# Substitutions in a minibinder against a Haladaptatus DUF7344 protein

The target was a DUF7344 domain-containing protein from Haladaptatus. Its site comprised a leucine-rich helical surface with exposed glycines and nearby basic residues, beside a loop bearing acidic and hydrophobic side chains.

Target sequence: MSHATTSPSLNTMLGTLGNSYRRRILIAVLNQNPRAEDEFTLDKSSTDEMNDAEIKSMKIQLHHIHLPKLADAGYIDWDPDTGAIRRGPNIDEIAPLLTLMRDHADELPDDWP

Starting binder, 81 residues in three helices: NNFSDEIKDIAEFIALRDMINDFIKDRIKKGKVKKRQKEFVKELIKLLEKMSGGDSKLVKEFIKELKKLYKKIKKALKKQN

Predicted structure:
Amino acid sequence: MSHATTSPSLNTMLGTLGNSYRRRILIAVLNQNPRAEDEFTLDKSSTDEMNDAEIKSMKIQLHHIHLPKLADAGYIDWDPDTGAIRRGPNIDEIAPLLTLMRDHADELPDDWP
Amino acid sequence: NNFSDEIKDIAEFIALRDMINDFIKDRIKKGKVKKRQKEFVKELIKLLEKMSGGDSKLVKEFIKELKKLYKKIKKALKKQN
């Protein structure tokens, strides 16, 4: 269920950016809308160095932790049955921070964004 | 919505803060800090000040730390060049 009518706090926003999967999902949705959940578990850059158990753990965390958290904050609209991920009503509030990180990606740690 | 969610948000915010601070401090220590990293910190300060309105103590402290870091980057860049 969407919580799109309430803007998240700045603490929530900065906490959201503390995880690399959540940063990558949000940047992807900003670049192209909609996205499919499977894109984030099948991408070579995120899975080339991972074994099967790590990929399974990533899928579990994505579906049960990260996507629900992003949807609860209103940054995405997520359909868990189809895997569709769309921009949420609060995406524009976090977009400037994500854009700054993306614009400086070469000057940031490897897991950014 | 609940107390546990708020604690998790704060913990992940602290992790983000520490990642940025530790990364830049390491670059300074190694003599490899770049002008573009200075610009990132400068723009991050400006953006956080605009978004904050001054209400969050944690964000205020983060801004203070970033300003100190910015001064250290400027000094390090003069030494490297």
């Amino acid at each position: 269920m969407s919580h799109a009518t309430t803007s998240p706090s700045l603490n929530t926003m900065l906490g959201t950016l503390g995880n690399s999967y959540r940063r990558r999902i949000l940047i992807a949705v900003l670049n192209q809308n909609p996205r499919a959940e499977d894109e984030f578990t099948l991408d070579k850059s995120s899975t080339d160095e991972m074994n099967d158990a790590e990929i399974k753990s990533m899928k579990i965390q994505l579906h049960h932790i990260h996507l629900p958290k992003l949807a609860d904050a209103g940054y995405i609209d997520w359909d868990p049955d189809t895997g569709a991920i769309r921009r949420g009503p609060n995406i524009d509030e976090i977009a400037p921070l994500l854009t700054l990180m993306r614009d400086h990606a070469d000057e940031l740690p490897d897991d950014w964004p | 919505n609940n107390f546990s969610d708020e604690i998790k948000d704060i913990a992940e915010f602290i992790a983000l803060r520490d990642m940025i601070n530790d990364f830049i401090k390491d670059r300074i220590k190694k003599g490899k800090v770049k002008k573009r990293q200075k610009e990132f910190v400068k723009e991050l300060i400006k953006l956080l000040e605009k978004m904050s309105g001054g209400d969050s103590k944690l964000v205020k402290e983060f801004i203070k730390e970033l300003k100190k870091l910015y001064k250290k980057i400027k000094k390090a860049l003069k030494k490297q060049n």

All structures and outcomes came from computational prediction rather than experiment. Each candidate was compared with its parent, the best design at that point, and substitutions always refer to the binder.

## E12G

Binder Glu12, in helix 1, lay against target Gly15 and formed a salt bridge with target Arg22. The candidate was predicted to be an improved binder and became the parent. Gly12 only grazed target Leu14, Gly15 and Gly18, while binder Met19 gained contact with Gly18. Removing the side chain may have let the helices sit closer, outweighing the lost salt bridge.

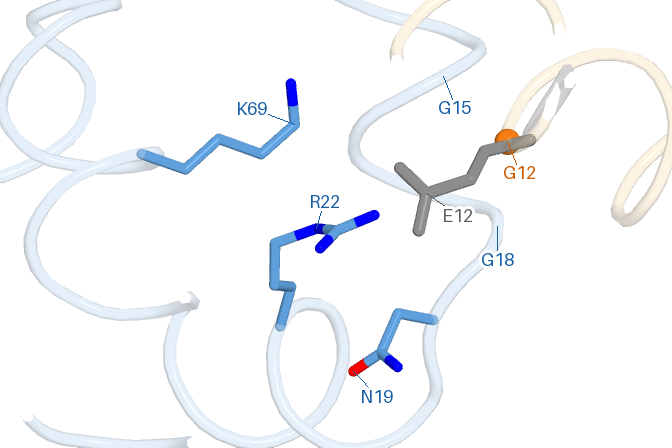
E12G near target Gly15, Gly18 and Arg22, with the old side chain gray, the new residue orange and target residues blue. The close-ups each come from a single predicted structure, whose polar contacts are dashed; the description keeps to bonds found in a majority of the models.

## F13I, F23H, Q37T and M51L

In binder helix 1, Phe13 touched target Leu14, and Phe23 lay along target Glu107 to Pro109. In helix 2, Gln37 hydrogen-bonded to the target Glu107 backbone, and Met51 contacted target Leu10, Met13, Pro96 and Leu97. With these substitutions installed, the binder was modelled as superior and became the parent.

Ile13 met target Asn11 and Leu14, His23 added a hydrogen bond to the target Leu108 backbone, Thr37 hydrogen-bonded to target Glu107, and Leu51 kept target Leu10 and Leu97. Binder Arg27 also bonded to the target Asp106 backbone. Better polar pairing with the loop may have helped, but no substitution was tested alone.

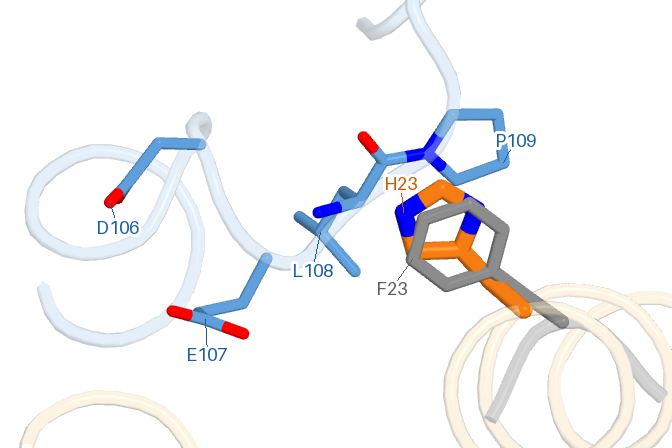
F23H beside target Asp106, Glu107, Leu108 and Pro109.

## D9K, T37L, E43Y and L44R

Binder Asp9, in helix 1, hydrogen-bonded to target Thr12 and paired with target Lys69. In helix 2, Thr37 engaged target Glu107, while Glu43 and Leu44 touched target Leu100. Predicted affinity fell far below the parent's, and no reliable binding geometry emerged. Charge repulsion at position 9, lost hydrogen bonds at 37 or a buried arginine at 44 could have contributed.

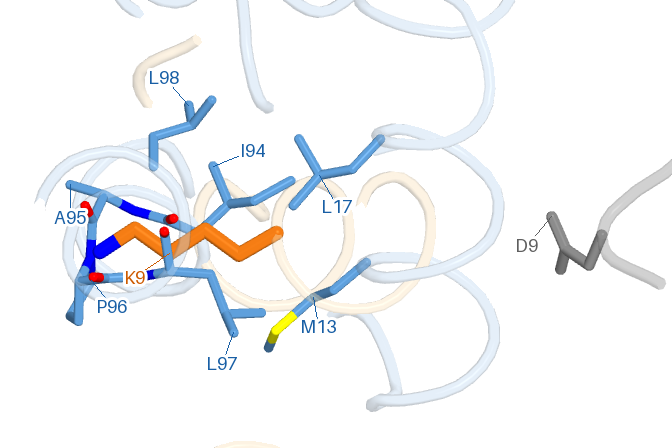
D9K, superimposed on the parent's pose, with target Met13, Leu17, Pro96 and Leu97.

## D9T

Binder Asp9 touched target Asn11 in addition to Thr12 and Lys69. With threonine there, the candidate was expected to bind about as strongly, and the parent was kept. Thr9 retained only the Asn11 contact, suggesting that the hydrogen bond and salt bridge added little.

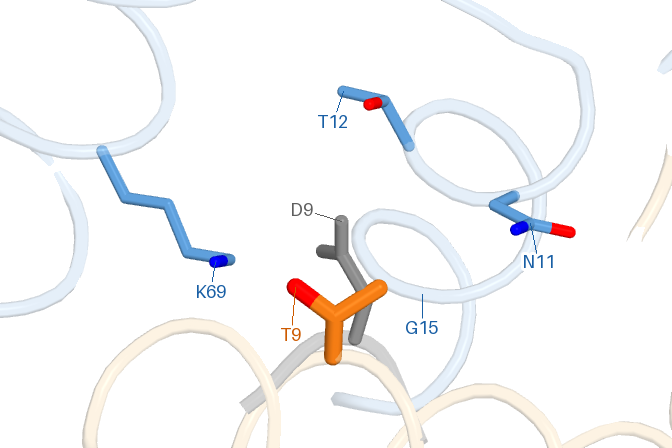
D9T with target Asn11, Thr12 and Lys69.

## D9A, G12E, I13F and H23F

Along binder helix 1, Asp9 paired with target Lys69, Gly12 skimmed target Gly15, Ile13 met target Asn11 and Leu14, and His23 bonded to the target Leu108 backbone. The prediction was a greatly impaired binder. Ala9 and Phe23 lost their predecessors' polar bonds, Phe13 kept the same partners, and Glu12 regained the salt bridge to target Arg22. Added bulk at positions 12 and 13 may have hindered close approach.

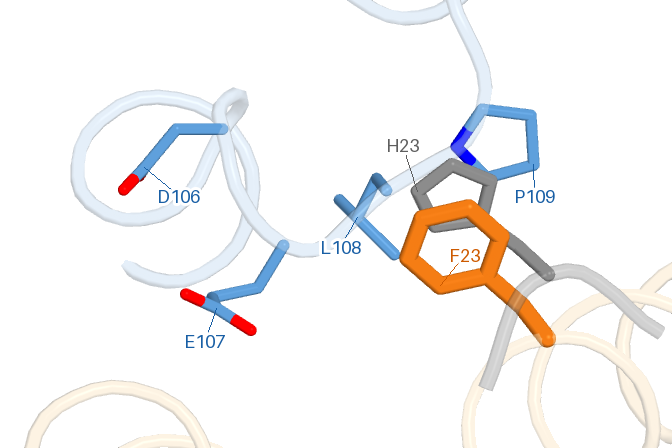
H23F beside target Asp106 to Pro109.

## S52D

Ser52, in a binder loop, made only glancing contact with target Leu10. With aspartate installed, the binder was modelled as equivalent and was not retained. Asp52 remained just as peripheral, probably leaving its charge in solvent.

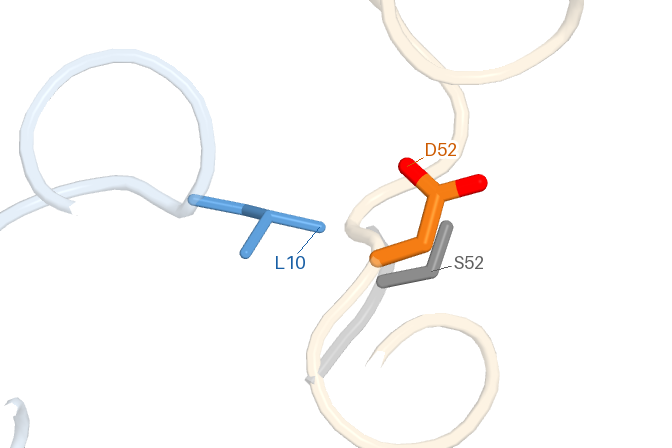
S52D near target Leu10.

## D9A, D22N, H23F and K34S

Binder Asp9 bonded to target Thr12 and Lys69, and binder His23 to target Leu108. Binder Asp22 (helix 1) and Lys34 (a loop) had no persistent partners. Computed affinity stood about level with that of the parent, which was kept.

Ala9 and Ser34 only brushed the target, Asn22 stayed clear, and Phe23 covered the target loop without the hydrogen bond. Tolerance of D9A and H23F here pointed to G12E, I13F or both in the earlier large loss.

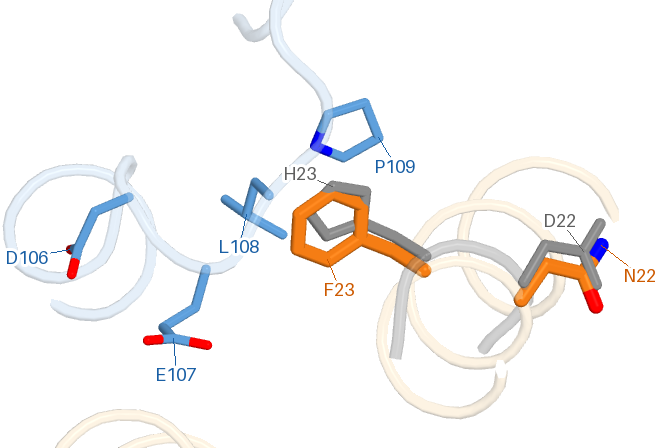
H23F and D22N with target Asp106 to Pro109.

## K8E

Binder Lys8, in helix 1, lay just within reach of target Lys69. After the charge reversal, the candidate was expected to bind about as strongly and was not carried forward. Glu8 contacted Lys69 and formed a salt bridge with target Arg22, a pairing that perhaps only repaid the cost of shedding water.

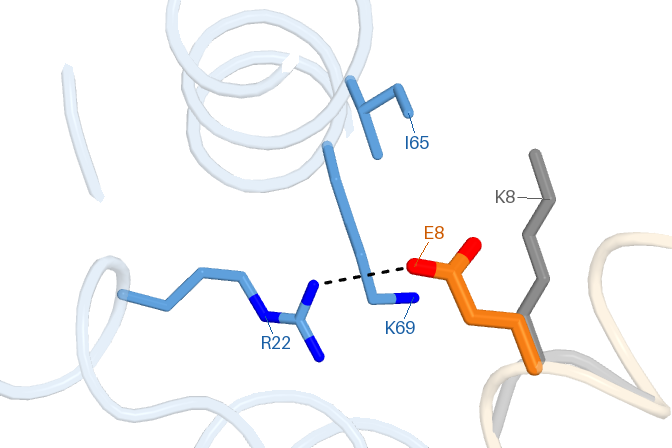
K8E with target Arg22, Ile65 and Lys69.

## I20P, R36E, F40Y and L44I

Binder Ile20, in helix 1, touched target Met101. In helix 2, Arg36 paired with target Asp106, Phe40 nestled among target Leu100, His104, Glu107 and Leu108, and Leu44 met target Leu100. Predicted binding was severely impaired, and the complex could not be modelled with confidence. Proline may have disrupted helix 1, while Glu36 could have repelled the acidic loop and Tyr40 could have buried a hydroxyl.

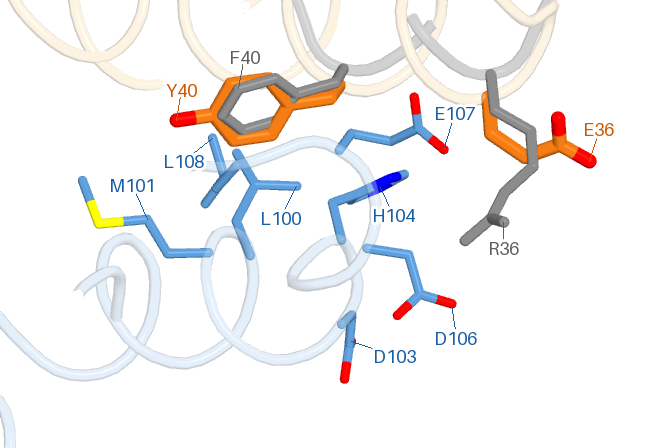
F40Y and R36E with target Leu100, His104, Asp106 and Glu107.

## D9T, R27K, L48I and L77R

In binder helix 1, Asp9 paired with target Lys69, and Arg27 with target Asp106 and Glu107. Binder Leu48 (helix 2) touched target Leu10 and Leu14, whereas binder Leu77 (helix 3) had no lasting contact. The candidate proved equivalent in the prediction, leaving the parent in place.

Lys27 preserved arginine's bonds, consistent with their shared charge. Thr9 kept only target Asn11, Ile48 made lighter contact, and Arg77 stayed off the interface.

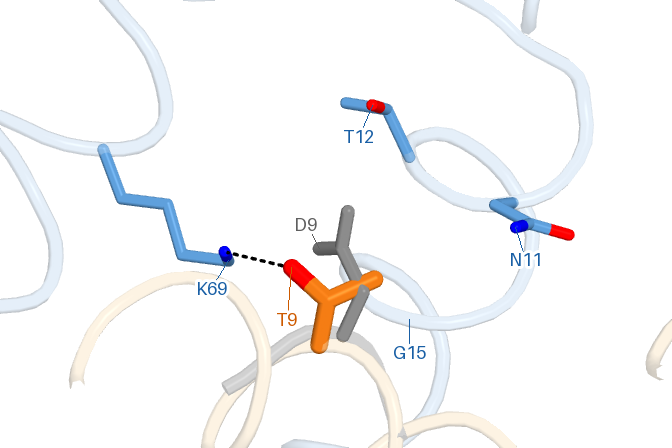
D9T near target Asn11, Thr12, Gly15 and Lys69.

## D9T, M19E, L58A and K64A

Binder Asp9 bonded to target Thr12 and Lys69, and Met19, also in helix 1, rested on target Pro109 and Trp112. Leu58 and Lys64, in binder helix 3, lay outside the interface. Predicted affinity remained near the parent's, and the substitutions were not kept.

Thr9 again touched target Asn11. Glu19 retained target Trp112 and paired with target Arg23 but approached target Asp111, so attraction and repulsion may have cancelled.

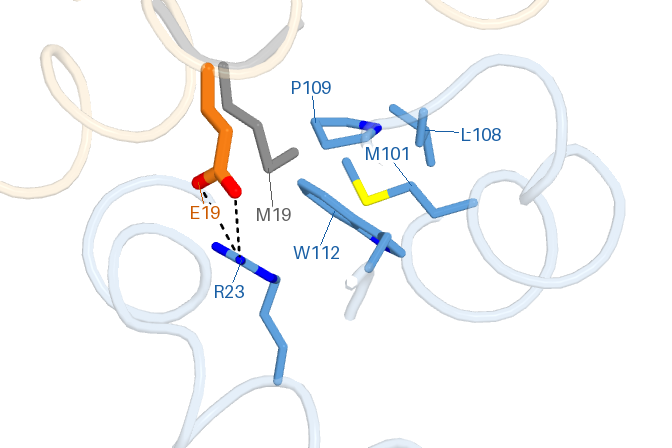
M19E with target Arg23, Pro109 and Trp112.

## I13F, A15S, H23T and F40K

Binder Ile13 met target Asn11 and Leu14, and nearby Ala15 met target Gly18. Binder His23 lined the target loop, and binder Phe40 sat against target Leu100 and Leu108. The candidate was expected to bind far less strongly, with no dependable placement on the target. A lysine charge among leucines was a plausible cause, although inseparable from the other changes.

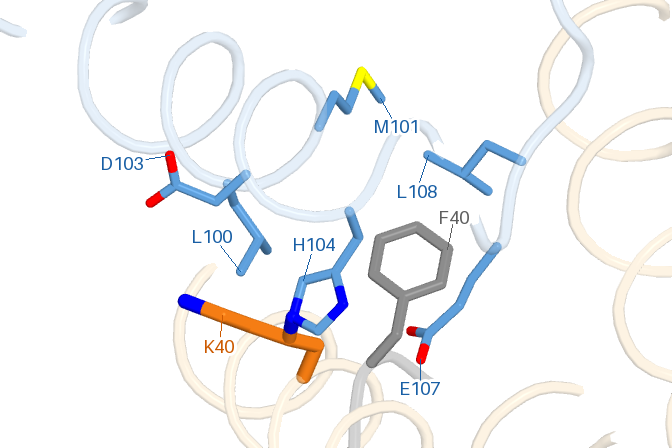
F40K with target Leu100, His104 and Leu108.

## G12N, R27W, R36M and E43A

Binder Gly12 faced target Gly15 and Gly18. Binder Arg27 and Arg36 formed salt bridges with target Glu107 and Asp106, respectively, and binder Glu43 touched target Leu100. The computed result was an impaired binder.

Asn12 pressed against the glycines, Trp27 and Met36 touched Glu107 without charge pairing, and Ala43 kept Leu100. Crowding at position 12 or loss of the arginines may have outweighed a new salt bridge from binder Lys34 to target Glu107.

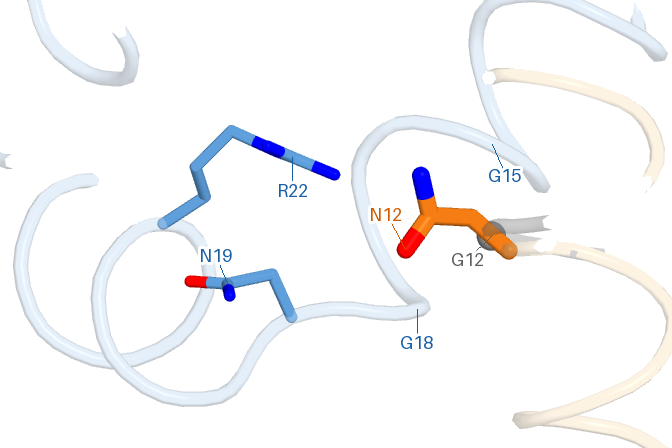
G12N with target Gly15, Gly18, Asn19 and Arg22.

## E43L

Binder Glu43 leaned on target Leu100 from helix 2. With leucine installed, the binder was modelled as equivalent, and the parent remained. Leu43 made the same contact, suggesting that glutamate's aliphatic portion already sufficed.

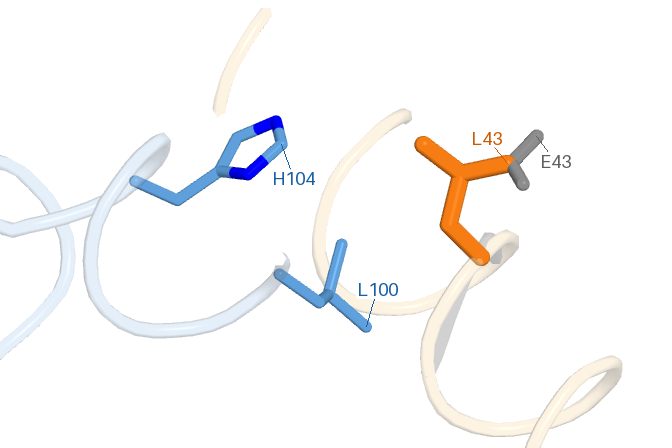
E43L beside target Leu100 and His104.

## L47W

Binder Leu47, in helix 2, lay against target Pro96 and Leu97. Predicted affinity after the substitution stood below the parent's. Trp47 kept both partners, although binder Val59 lost target Asn11. The contacts did not clearly explain the decline, but the larger ring may have shifted the binder.

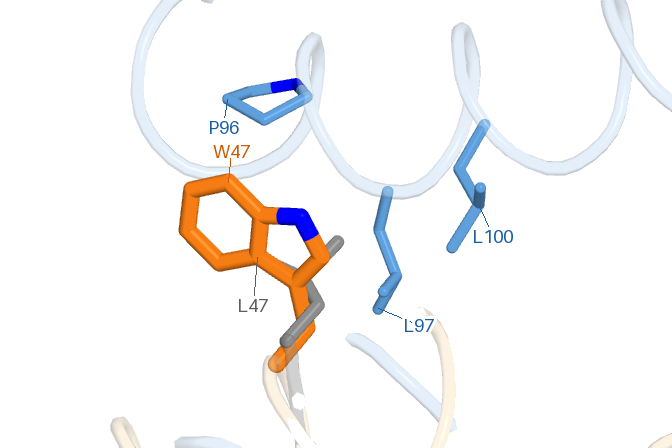
L47W with target Pro96, Leu97 and Leu100.

## I20Q, F40L, D55E and F62W

Binder Ile20 touched target Met101, and binder Phe40 spanned target Leu100, His104, Glu107 and Leu108. Binder Asp55 (a loop) met target Leu10, and binder Phe62 (helix 3) met target Leu14. The candidate was expected to bind far less strongly.

Gln20 lost Met101, Leu40 lost Leu108, Glu55 disengaged and Trp62 kept Leu14. Binder Ala15 and Leu16 also lost target Gly18 and Leu14, respectively, suggesting a general loosening of hydrophobic packing.

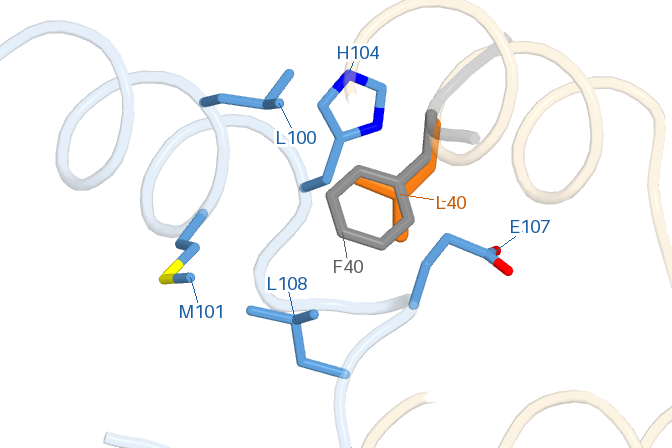
F40L with target Leu100, Met101, His104 and Leu108.

## The resulting design and the target's preferences

The best design carried E12G, F13I, F23H, Q37T and M51L. It had a confidently modelled interface and was predicted to bind better than the start.

Final sequence: NNFSDEIKDIAGIIALRDMINDHIKDRIKKGKVKKRTKEFVKELIKLLEKLSGGDSKLVKEFIKELKKLYKKIKKALKKQN

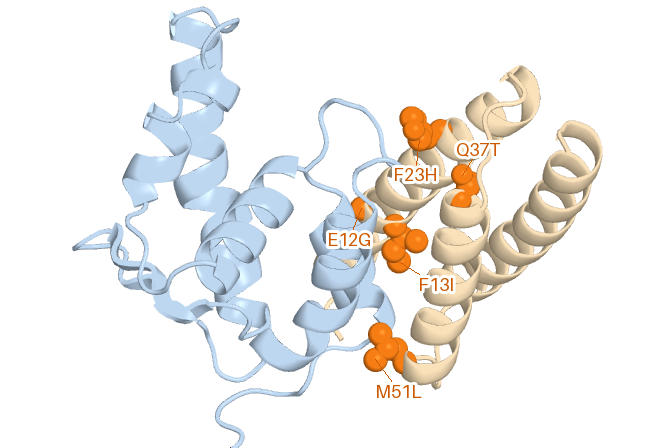
The final complex, with the target pale blue, the binder pale orange and side chains differing from the start as orange spheres.

The predictions favored a hydrophobic face in which binder Ile13, Leu16, Leu48, Leu51, Val59 and Phe62 covered the region around target Leu10 and Leu14. Binder Ile20, Phe40, Leu44 and Leu47 covered the patch from target Pro96 to Leu108. Glycine was preferred at binder position 12, opposite the target's glycines. Binder His23, Arg27, Arg36 and Thr37 offered hydrogen bonds and positive charge to the acidic loop, although Phe23 and Lys27 were tolerated.

Single changes at binder positions 8, 9, 43 and 52 made little predicted difference, even when a salt bridge was gained or lost. The predictions disfavored glutamate at 12 and tryptophan at 47. On the less certain evidence of combined substitutions, they also argued against proline in helix 1, polar or charged residues at 20, 40 and 44, and removing the positive charges at 27 and 36.